Design of a minibinder against a dynein light chain: notes on successive mutants

The target is a dynein light chain from Spirotrichea, possibly one domain of a longer protein. Dynein light chains are small subunits of dynein motor complexes. The structures described here were modelled, and every reported effect on binding rests on a computed interface score, not on an experiment.

Target sequence: MSSSDEEVKEIPLPKNRIRFSDMPKHFQDKAIRLIESASQKHKLDKDLATDIKLTLDKDPILADECGGWHVIVGKSFASAITYQTKAVLFFDLLEGTNKTFLIFKTQ

Starting binder, a minibinder of 67 residues: SEEELLREAEEIVKAAGFKDEDGNPIVPEVTDFKILRDEDGNEETILIFARDKDGNRHLVIYPRELQ

Co-folded model of the target and the binder:
């Protein structure tokens, strides 16, 4: 038996589709939960993207000292980015308005 | 064919206009690409991964439906 401790209750992971991610699963899941929470507060993509960036940059686990997150929200977009390893997540949130998100850090 | 897709990916990366830290134009080398498909199996998005001589990682997201 690997552990006898009860799991801490967490907010369920929202329905999602990962298009690409190199983030560790724990960090990926946290980002998805924060993004879903922000999605409930904002209808306009620009306000949503801003809130996600501010939230991610303040998170003690997802933030770092050497740069902030960049956030793109939409239904379909082309992008050309340079990204920090283990810090890119491209996914669809399959709840609400079914938006697509790209979050990443630069070096 | 995979060869045609690689050539297309290289042209897309060349056109993307990547620059180094000094602002000089660069053309990162394509290291991988992935075709993402929708529920019906249709090509939805191409992901193009590339690296430059300094080891920086680049990604181009290219929807298959051109606007």
């Amino acid at each position: 038996m690997s552990s006898s401790d009860e799991e801490v209750k967490e907010i369920p992971l929202p329905k999602n589709r990962i298009r690409f991610s190199d983030m560790p699963k724990h960090f990926q899941d946290k980002a998805i939960r924060l993004i879903e929470s922000a999605s409930q507060k904002h209808k306009l993509d620009k306000d949503l993207a801003t809130d996600i960036k501010l939230t991610l940059d303040k998170d003690p686990i997802l933030a770092d000292e050497c740069g902030g997150w960049h956030v793109i929200v939409g239904k379909s977009f082309a992008s050309a980015i340079t990204y920090q390893t283990k810090a890119v997540l491209f996914f669809d949130l399959l709840e609400g308005t079914n938006k697509t998100f790209l979050i990443f850090k630069t070096q | 064919s995979e060869e045609e897709l690689l050539r297309e990916a290289e042209e897309i990366v060349k056109a993307a206009g990547f620059k180094d830290e000094d602002g000089n134009p660069i053309v990162p080398e394509v290291t991988d690409f992935k075709i993402l498909r929708d529920e019906d199996g249709n090509e939805e998005t191409i992901l193009i991964f590339a690296r430059d001589k300094d080891g920086n990682r680049h990604l181009v997201i290219y929807p298959r439906e051109l606007q």

The site on the target is built mostly from strands. Arg17, Arg19 and Phe20 lie on one side, the run from Ser79 to Tyr83 forms an exposed stretch, and Val88, Phe90, Asp92 and Leu102 complete the strand surface. Loop residues Ser76, Phe77, Ala78, Thr85 and Gln107 border it. The site therefore offers positive charge, aromatic and aliphatic surface, and backbone groups that can pair with another strand. In the starting model, the binder's third strand paired with the target through the backbones of Arg57, Leu59 and Ile61, opposite the target's Tyr83, Ile81 and Ser79. The binder's second strand faced the target's arginines, Phe20 and Phe90. This design was the first running best.

The first mutant carried p.Asp38Ser, p.Leu47Val and p.Pro63Val. Asp38, in a loop, had no steady contact with the target. Leu47, on the second strand, lay against the target's Phe90, and Pro63, at the end of the third strand, covered Phe77 and Ala78. The mutant was strongly disfavored by the calculation, and the starting design was kept. The model gave no trustworthy placement, so no new contacts can be read. Valine is smaller than leucine and may have covered Phe90 less well, but the three mutations cannot be separated.

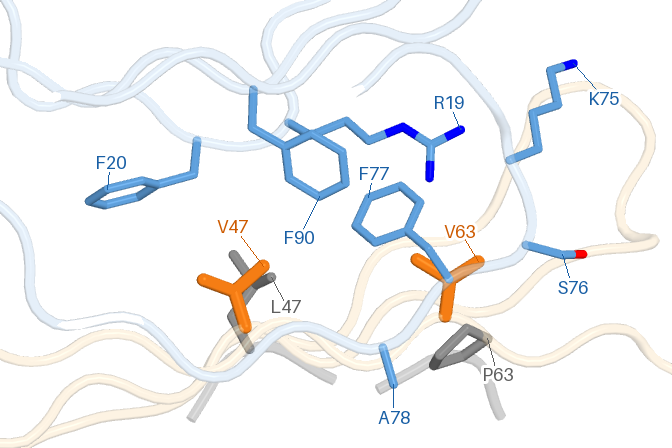
Close-up of p.Pro63Val and p.Leu47Val, with the old side chains in gray, the new ones in orange and target residues including Phe77, Ala78 and Phe90 in blue. The close-ups each come from a single predicted structure, whose polar contacts are dashed; the text counts only contacts that most of the models share.

The next mutant combined p.Thr45Tyr, p.Leu47Ile and p.Ile61Trp. Thr45 had hydrogen-bonded to the target's Arg19, and Leu47 had rested on Phe90. Ile61 paired with Ser79 through its backbone while its side chain met Ser79, Phe90 and Leu102. By the model, this mutant was much less likely to bind than the running best, which stayed unchanged. Again the pose was too uncertain to interpret. Two bulky aromatic rings may have been hard to fit into an interface shaped around smaller side chains.

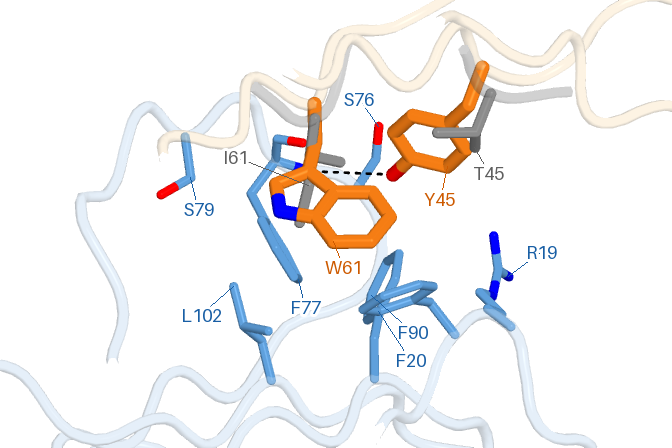
Close-up of p.Ile61Trp and p.Thr45Tyr, with target residues including Arg19, Ser79, Phe90 and Leu102.

Four mutations followed together: p.Asp38Gln, p.Leu59Gln, p.Val60His and p.Gln67Asn. Asp38 and Gln67 had no steady target contact. Leu59 sat mid-strand, its backbone paired with the target's Ile81 and its side chain against Ile81 and Tyr83, while Val60 touched Ala80. Predicted affinity fell sharply, and the running best was retained. No reliable pose emerged to show what replaced the old contacts. Polar glutamine is probably a poor substitute for leucine beside Ile81 and Tyr83, though the other changes may have contributed.

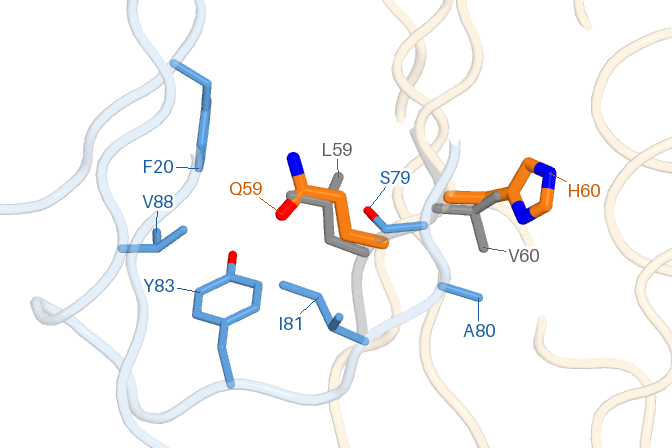
Close-up of p.Leu59Gln and p.Val60His, with target residues including Ala80, Ile81 and Tyr83.

Another mutant brought p.Glu11Arg, p.Leu36Gln and p.Tyr62Met. Glu11, on the helix, and Tyr62, on the third strand, had no steady contact with the target, whereas Leu36, on the first strand, lay against Arg19. This mutant outperformed the running best in silico and replaced it. Gln36 still touched Arg19 and added a side-chain hydrogen bond to that residue's backbone. Arg11 and Met62 made no steady target contact. Elsewhere, Thr45 gained contact with Phe90, while Ile61 lost its side-chain contact with Ser79. The polar glutamine plausibly suited the surroundings of Arg19 better than leucine, but the gain belongs to the set.

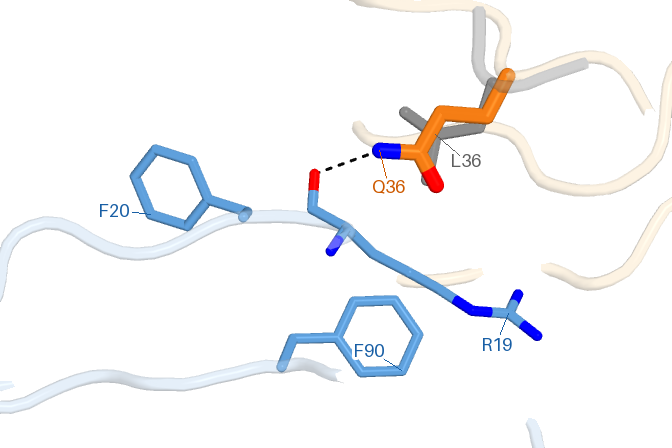
Close-up of p.Leu36Gln, with the target's Arg19, Phe20 and Phe90.

From this new running best, the next mutant took p.Ala16Ile, p.Phe18Tyr and p.Glu65Asp. Ala16, on the helix, only grazed Ala80. Phe18, in the following loop, covered Ala80 and Ile81, and Glu65, near the C-terminus, hydrogen-bonded to Ser76. The calculation disfavored the mutant, so it was set aside. Tyr18 made only light contact with Ala80 and Thr82, Ile16 still grazed Ala80, and Asp65 kept the bond to Ser76. Tyrosine's added hydroxyl may be less at home on this nonpolar patch.

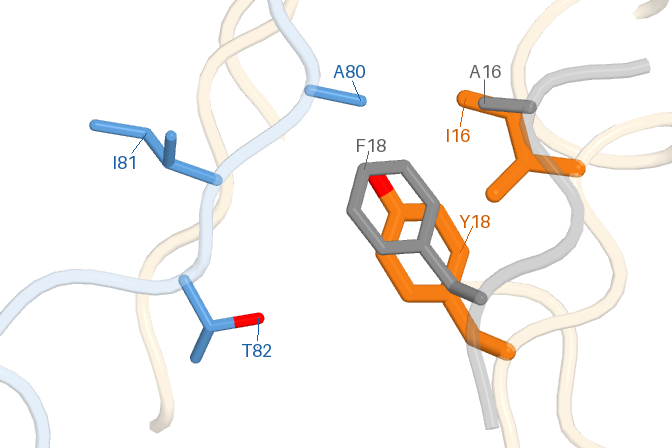
Close-up of p.Phe18Tyr and p.Ala16Ile, with the target's Ala80, Ile81 and Thr82.

Next came p.Glu44Tyr, p.Arg57Asn, p.Pro63Leu and p.Glu65Ser. Glu44 had formed salt bridges with the target's Arg17 and Arg19. Arg57 paired with Tyr83 through its backbone and lay against Tyr83 and Thr85, Pro63 covered Phe77 and Ala78, and Glu65 bonded to Ser76. Predicted affinity dropped, and the running best stood. Tyr44 had no steady target contact. Asn57 kept the backbone pairing and bonded to Thr85, and Leu63 reached Lys75, Phe77 and Thr100 while pairing with Phe77's backbone. Ser65 made only slight contact with Lys75 and Ser76. Glu43 picked up a salt bridge with Arg19, but Gln36 lost its packing there. Removing a negative charge that faced two arginines is a likely cost, only partly offset by Glu43.

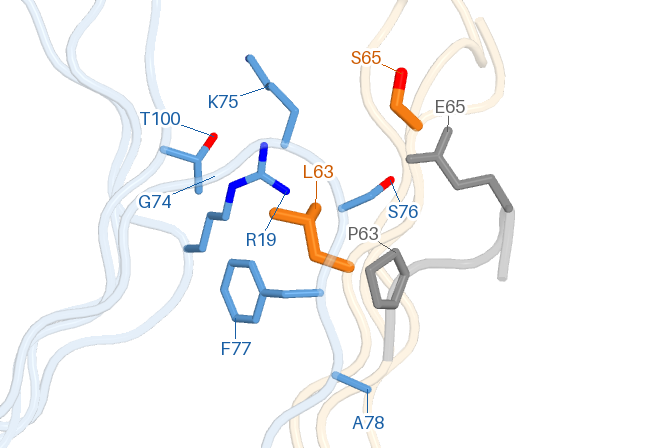
Close-up of p.Pro63Leu and p.Glu65Ser, with target residues including Lys75, Ser76, Phe77 and Thr100.

The following mutant held p.Ala16Asp, p.Phe18Leu, p.Ile61Gln and p.Glu65Gln. Ala16 grazed Ala80, Phe18 covered Ala80 and Ile81, and Glu65 bonded to Ser76. Ile61 paired with Ser79's backbone and packed against Phe90 and Leu102. It too underperformed the running best in silico and was not carried forward. Gln61 kept the pairing, gained hydrogen bonds to Ser79 and to Phe77's backbone, and touched Ala78 and Phe90, but lost Leu102. Asp16, Leu18 and Gln65 had no steady target contact. Glu43 bonded to Ser76, while both Glu44 salt bridges vanished. The new polar contacts apparently did not repay the lost nonpolar and charged ones.

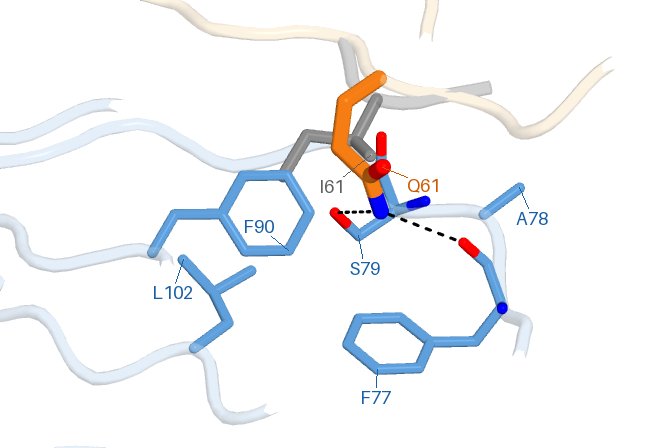
Close-up of p.Ile61Gln, with target residues including Phe77, Ser79, Phe90 and Leu102.

Then p.Phe18Asn, p.Phe49Val and p.Leu59Val were tried together. Phe18 lay over Ala80 and Ile81, Phe49 on the second strand packed against Phe20, and Leu59 paired with Ile81 while covering Ile81 and Tyr83. The model rated binding far less likely than for the running best, which was kept. With no dependable pose, the new contacts are unknown. All three replacements offer less nonpolar surface, which may have weakened the hold on the target.

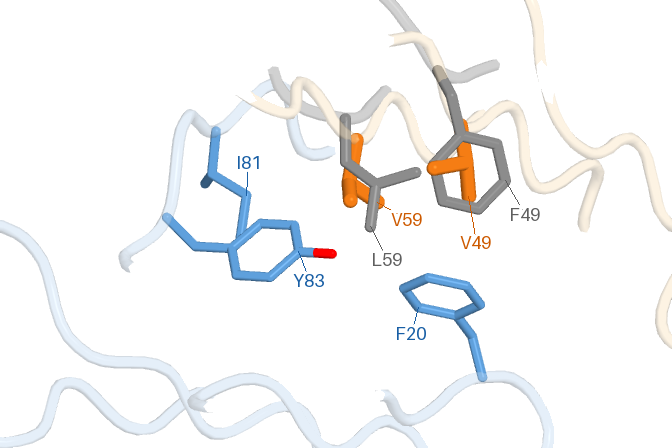
Close-up of p.Leu59Val and p.Phe49Val, with the target's Phe20, Ile81 and Tyr83.

The reverse kind of change, toward larger side chains, came with p.Ala16Leu, p.Leu47Phe and p.Val60Ile. Ala16 grazed Ala80, Leu47 packed on Phe90, and Val60 lightly touched Ser79 and Ala80. Predicted affinity fell by a large margin, leaving the running best in place. Yet Phe47 met Arg19, Phe20 and Phe90, Ile60 settled on Ala80, and Leu59 gained Phe20; Leu16 still only grazed Ala80. In exchange, Phe18 lost Ala80, Gln36 lost its bond to Arg19's backbone, and Thr45 lost Phe90. The added bulk may have disturbed neighboring contacts, although the contacts alone do not account for so large a drop.

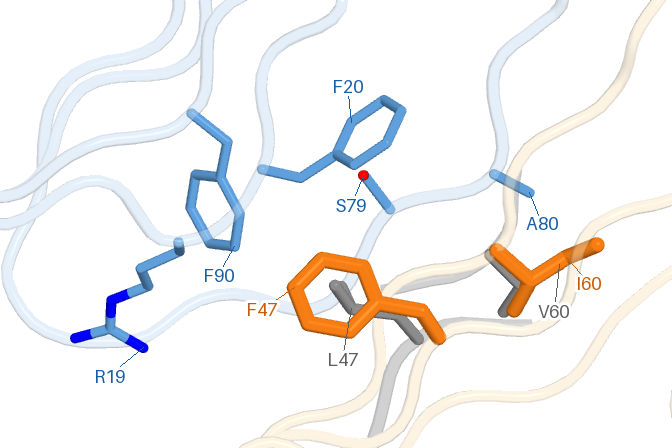
Close-up of p.Leu47Phe and p.Val60Ile, with target residues including Arg19, Phe20, Ala80 and Phe90.

A further mutant had p.Asn56Thr, p.His58Trp and p.Ile61His, all on the third strand. Asn56 lightly touched Thr82 and Gln107, His58 hydrogen-bonded to Thr82 and packed on it, and Ile61 paired with Ser79 beside Phe90 and Leu102. The result was heavily disfavored by the calculation, and the running best remained. Thr56 and Trp58 both packed on Thr82, but the bond from position 58 was gone. His61 kept the pairing, bonded to Ser79 and touched Phe77, Ala78, Ser79 and Phe90, without Leu102. Thr45 lost Phe90 and Glu65 lost Ser76. Tryptophan's size and histidine's polarity may both have fitted poorly.

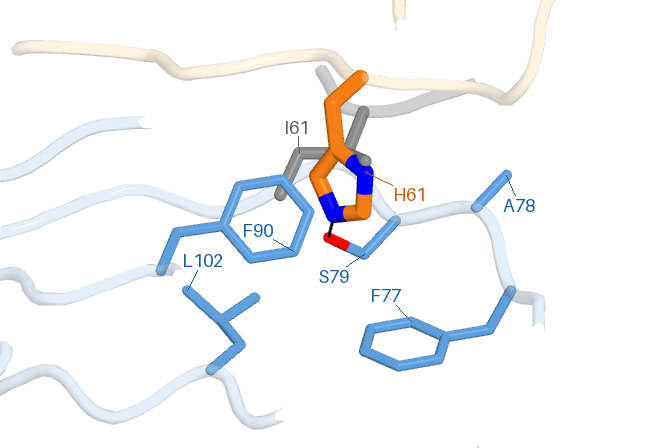
Close-up of p.Ile61His, with target residues including Phe77, Ser79, Phe90 and Leu102.

The mutations p.Glu21Lys, p.Arg37Tyr and p.Ile48Val came next. Neither Glu21, in a loop, nor Ile48, on the second strand, had a steady target contact, and Arg37, on the first strand, only brushed Arg17. This mutant was favored by the calculation and became the running best. Tyr37 formed a hydrogen bond to Arg17 through its own backbone, while Lys21 and Val48 still had no steady target contact and Thr45 lost Phe90. Taking a positive charge away from Arg17 may have helped, but the contacts explain the gain only in part.

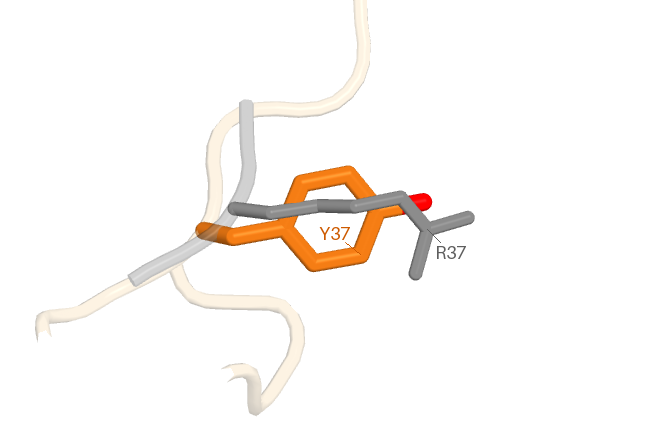
Close-up of p.Arg37Tyr, where no target residue is close enough to be drawn.

On that background, p.Ile12Leu, p.Lys19Arg, p.Glu39Pro and p.Thr45Asp were introduced. The binder's Ile12, Lys19 and Glu39 had no steady target contact, while Thr45 hydrogen-bonded to the target's Arg19. The mutant was more likely to bind, by the model, and it took over as the running best. Asp45 formed a salt bridge with Arg19 and touched Phe90, and Pro39 lay against Arg17. Glu44 now also packed on Arg19, though near the like-charged Asp92, and Met62 reached Ala78. Gln36 and Tyr37 lost their hydrogen bonds to Arg19 and Arg17, and Leu47 lost Phe90. Leu12 and the binder's Arg19 stayed without steady target contact. Opposite charge at position 45 is a plausible source of the gain, though not an isolated one.

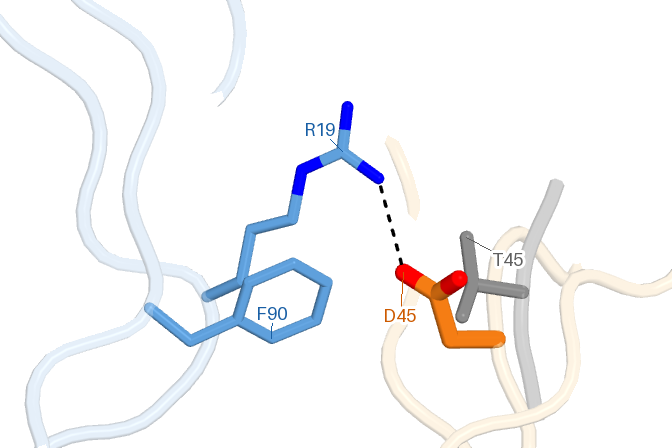
Close-up of p.Thr45Asp, with the target's Arg19 and Phe90.

The next set was p.Asp38Thr, p.Leu47Glu, p.Pro63Gly and p.Glu65Gln. In the running best, Asp38 brushed Arg17, Leu47 packed on Phe20, Pro63 covered Phe77 and Ala78, and Glu65 bonded to Ser76. Predicted affinity fell steeply, and the mutant was dropped. Glu47 touched Arg19 and Phe90, Gly63 kept only a backbone pairing with Phe77, and Thr38 had no steady contact. Gln65 paired with Lys75, bonded to the backbones of Asn98 and Lys99, and packed on Asn98. Pro39 lost Arg17, and Glu44 lost its salt bridge to Arg17 and its packing on Arg19. A charged side chain probably replaces leucine poorly next to Phe20.

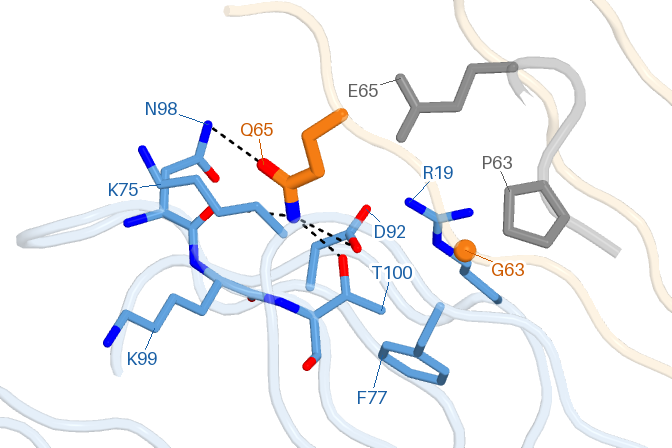
Close-up of p.Glu65Gln and p.Pro63Gly, the old binder laid onto the new pose, with target residues including Lys75, Phe77, Asn98 and Lys99.

Large aromatics were then placed at three sites by p.Ala16Phe, p.Leu59Trp and p.Val60Tyr. Ala16 grazed Ala80, Leu59 paired with Ile81 and covered Ile81 and Tyr83, and Val60 lightly touched Ser79 and Ala80. In silico the mutant fell far short of the running best, which was retained. The model again settled on no reliable arrangement. Crowding along the paired strand is a reasonable suspicion, not something the contacts can show.

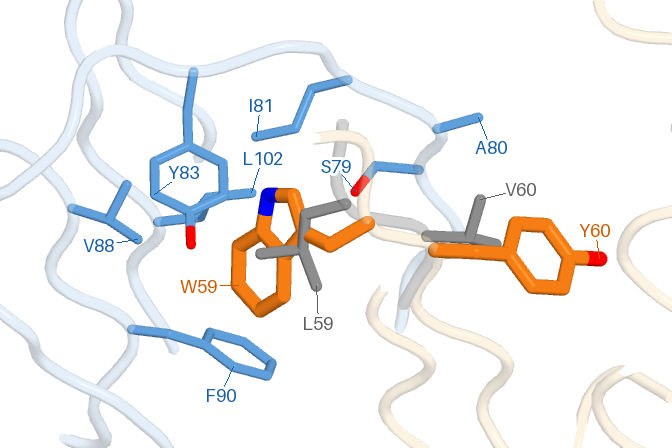
Close-up of p.Leu59Trp and p.Val60Tyr, with target residues including Ser79, Ala80, Ile81 and Tyr83.

Another mutant joined p.Glu44Ser, p.Arg57Ser and p.Leu66Ile. Glu44 held salt bridges to Arg17 and Arg19 and packed on Arg19, with Asp92 nearby. Arg57 paired with Tyr83 and lay on Tyr83 and Thr85, and Leu66, in the C-terminal loop, touched Phe77. Binding was predicted to be much weaker, so the running best held. Ser44 barely met the two arginines, Ser57 kept the pairing and Tyr83 but lost Thr85, and Ile66 had no steady contact. Gln36 and Tyr37 regained their hydrogen bonds to Arg19 and Arg17, and Leu47 regained Phe90. Serine carries no charge to answer the arginines, which may outweigh those recoveries.

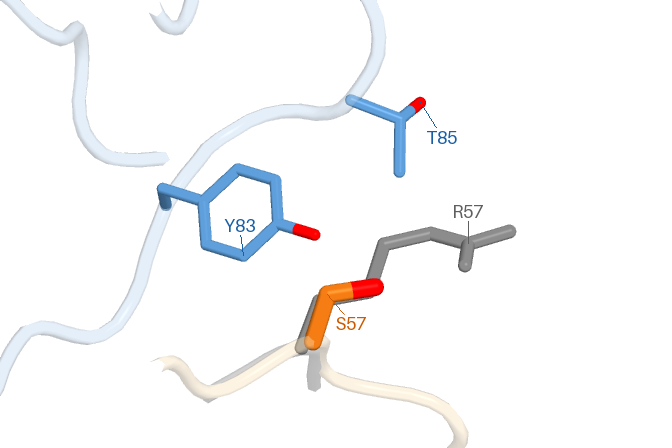
Close-up of p.Arg57Ser, with the target's Tyr83 and Thr85.

The last mutant carried p.Asp45Gln, p.Leu47Ile and p.Ile61Leu. Asp45 had its salt bridge to Arg19 and its contact with Phe90, Leu47 lay on Phe20, and Ile61 paired with Ser79 and packed on Phe90 and Leu102. The calculation disfavored it by a wide margin. Gln45 bonded to Arg19 and packed on Arg19 and Phe90, Ile47 moved to Phe90, and Leu61 kept the pairing and Phe90 but lost Leu102. Gln36 again bonded to Arg19's backbone and Leu59 gained Phe20, while Pro39 lost Arg17 and Glu44 lost its packing on Arg19. The missing charge at position 45 may be part of the cause.

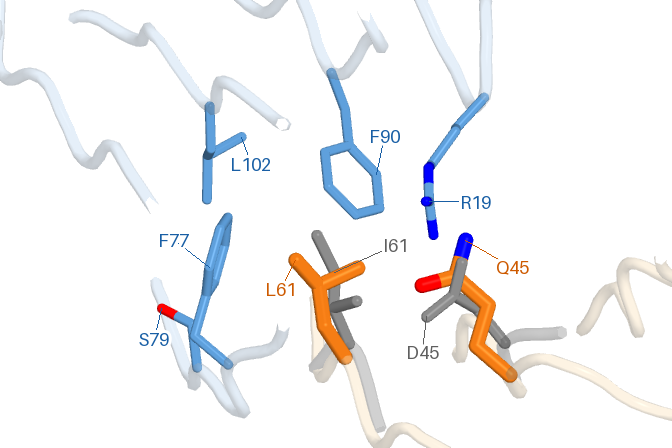
Close-up of p.Ile61Leu and p.Asp45Gln, with target residues including Arg19, Ser79, Phe90 and Leu102.

The overall best was therefore the mutant that introduced p.Thr45Asp and p.Glu39Pro, together with the mutations it had inherited. Its predicted affinity was far above that of the starting design, and its modelled interface was confident.

Final binder: SEEELLREAERLVKAAGFRDKDGNPIVPEVTDFKIQYDPDGNEEDILVFARDKDGNRHLVIMPRELQ

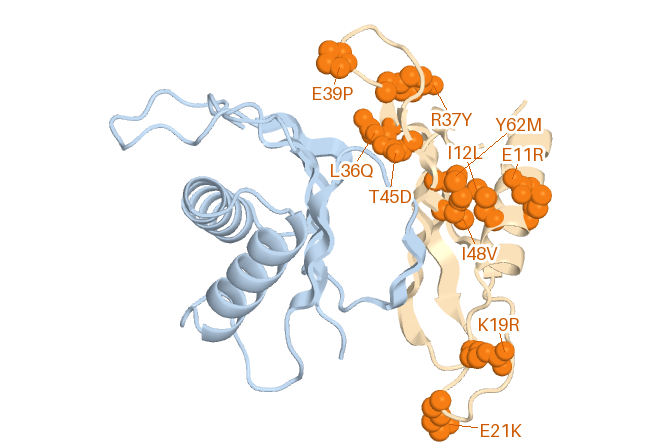
The whole final complex, with the target in pale blue, the binder in pale orange and the side chains that differ from the start as orange spheres.

Taken together, the predictions favor a binder whose third strand pairs with the target's exposed strand and presents compact nonpolar side chains. Leucine at 59 and isoleucine at 61 were never bettered there, whether by polar, smaller or aromatic replacements. Beside the target's Arg17 and Arg19, they favor acidic residues: glutamate at 44 and aspartate at 45, with glutamine at 36 also tolerated well. Leucine at 47 and phenylalanine at 49 suit the region of Phe20 and Phe90, and phenylalanine at 18 suits Ala80 and Ile81. Proline at 63, covering Phe77 and Ala78, outlasted valine, leucine and glycine, while arginine at 57, histidine at 58 and glutamate at 65 also held their places. What to avoid, by the same predictions, is losing negative charge near the arginines, putting polar groups in the nonpolar patches, or forcing large aromatics into the paired strand. Since mutations were always tested in groups, each of these preferences remains a well-supported suspicion at most, not an isolated effect.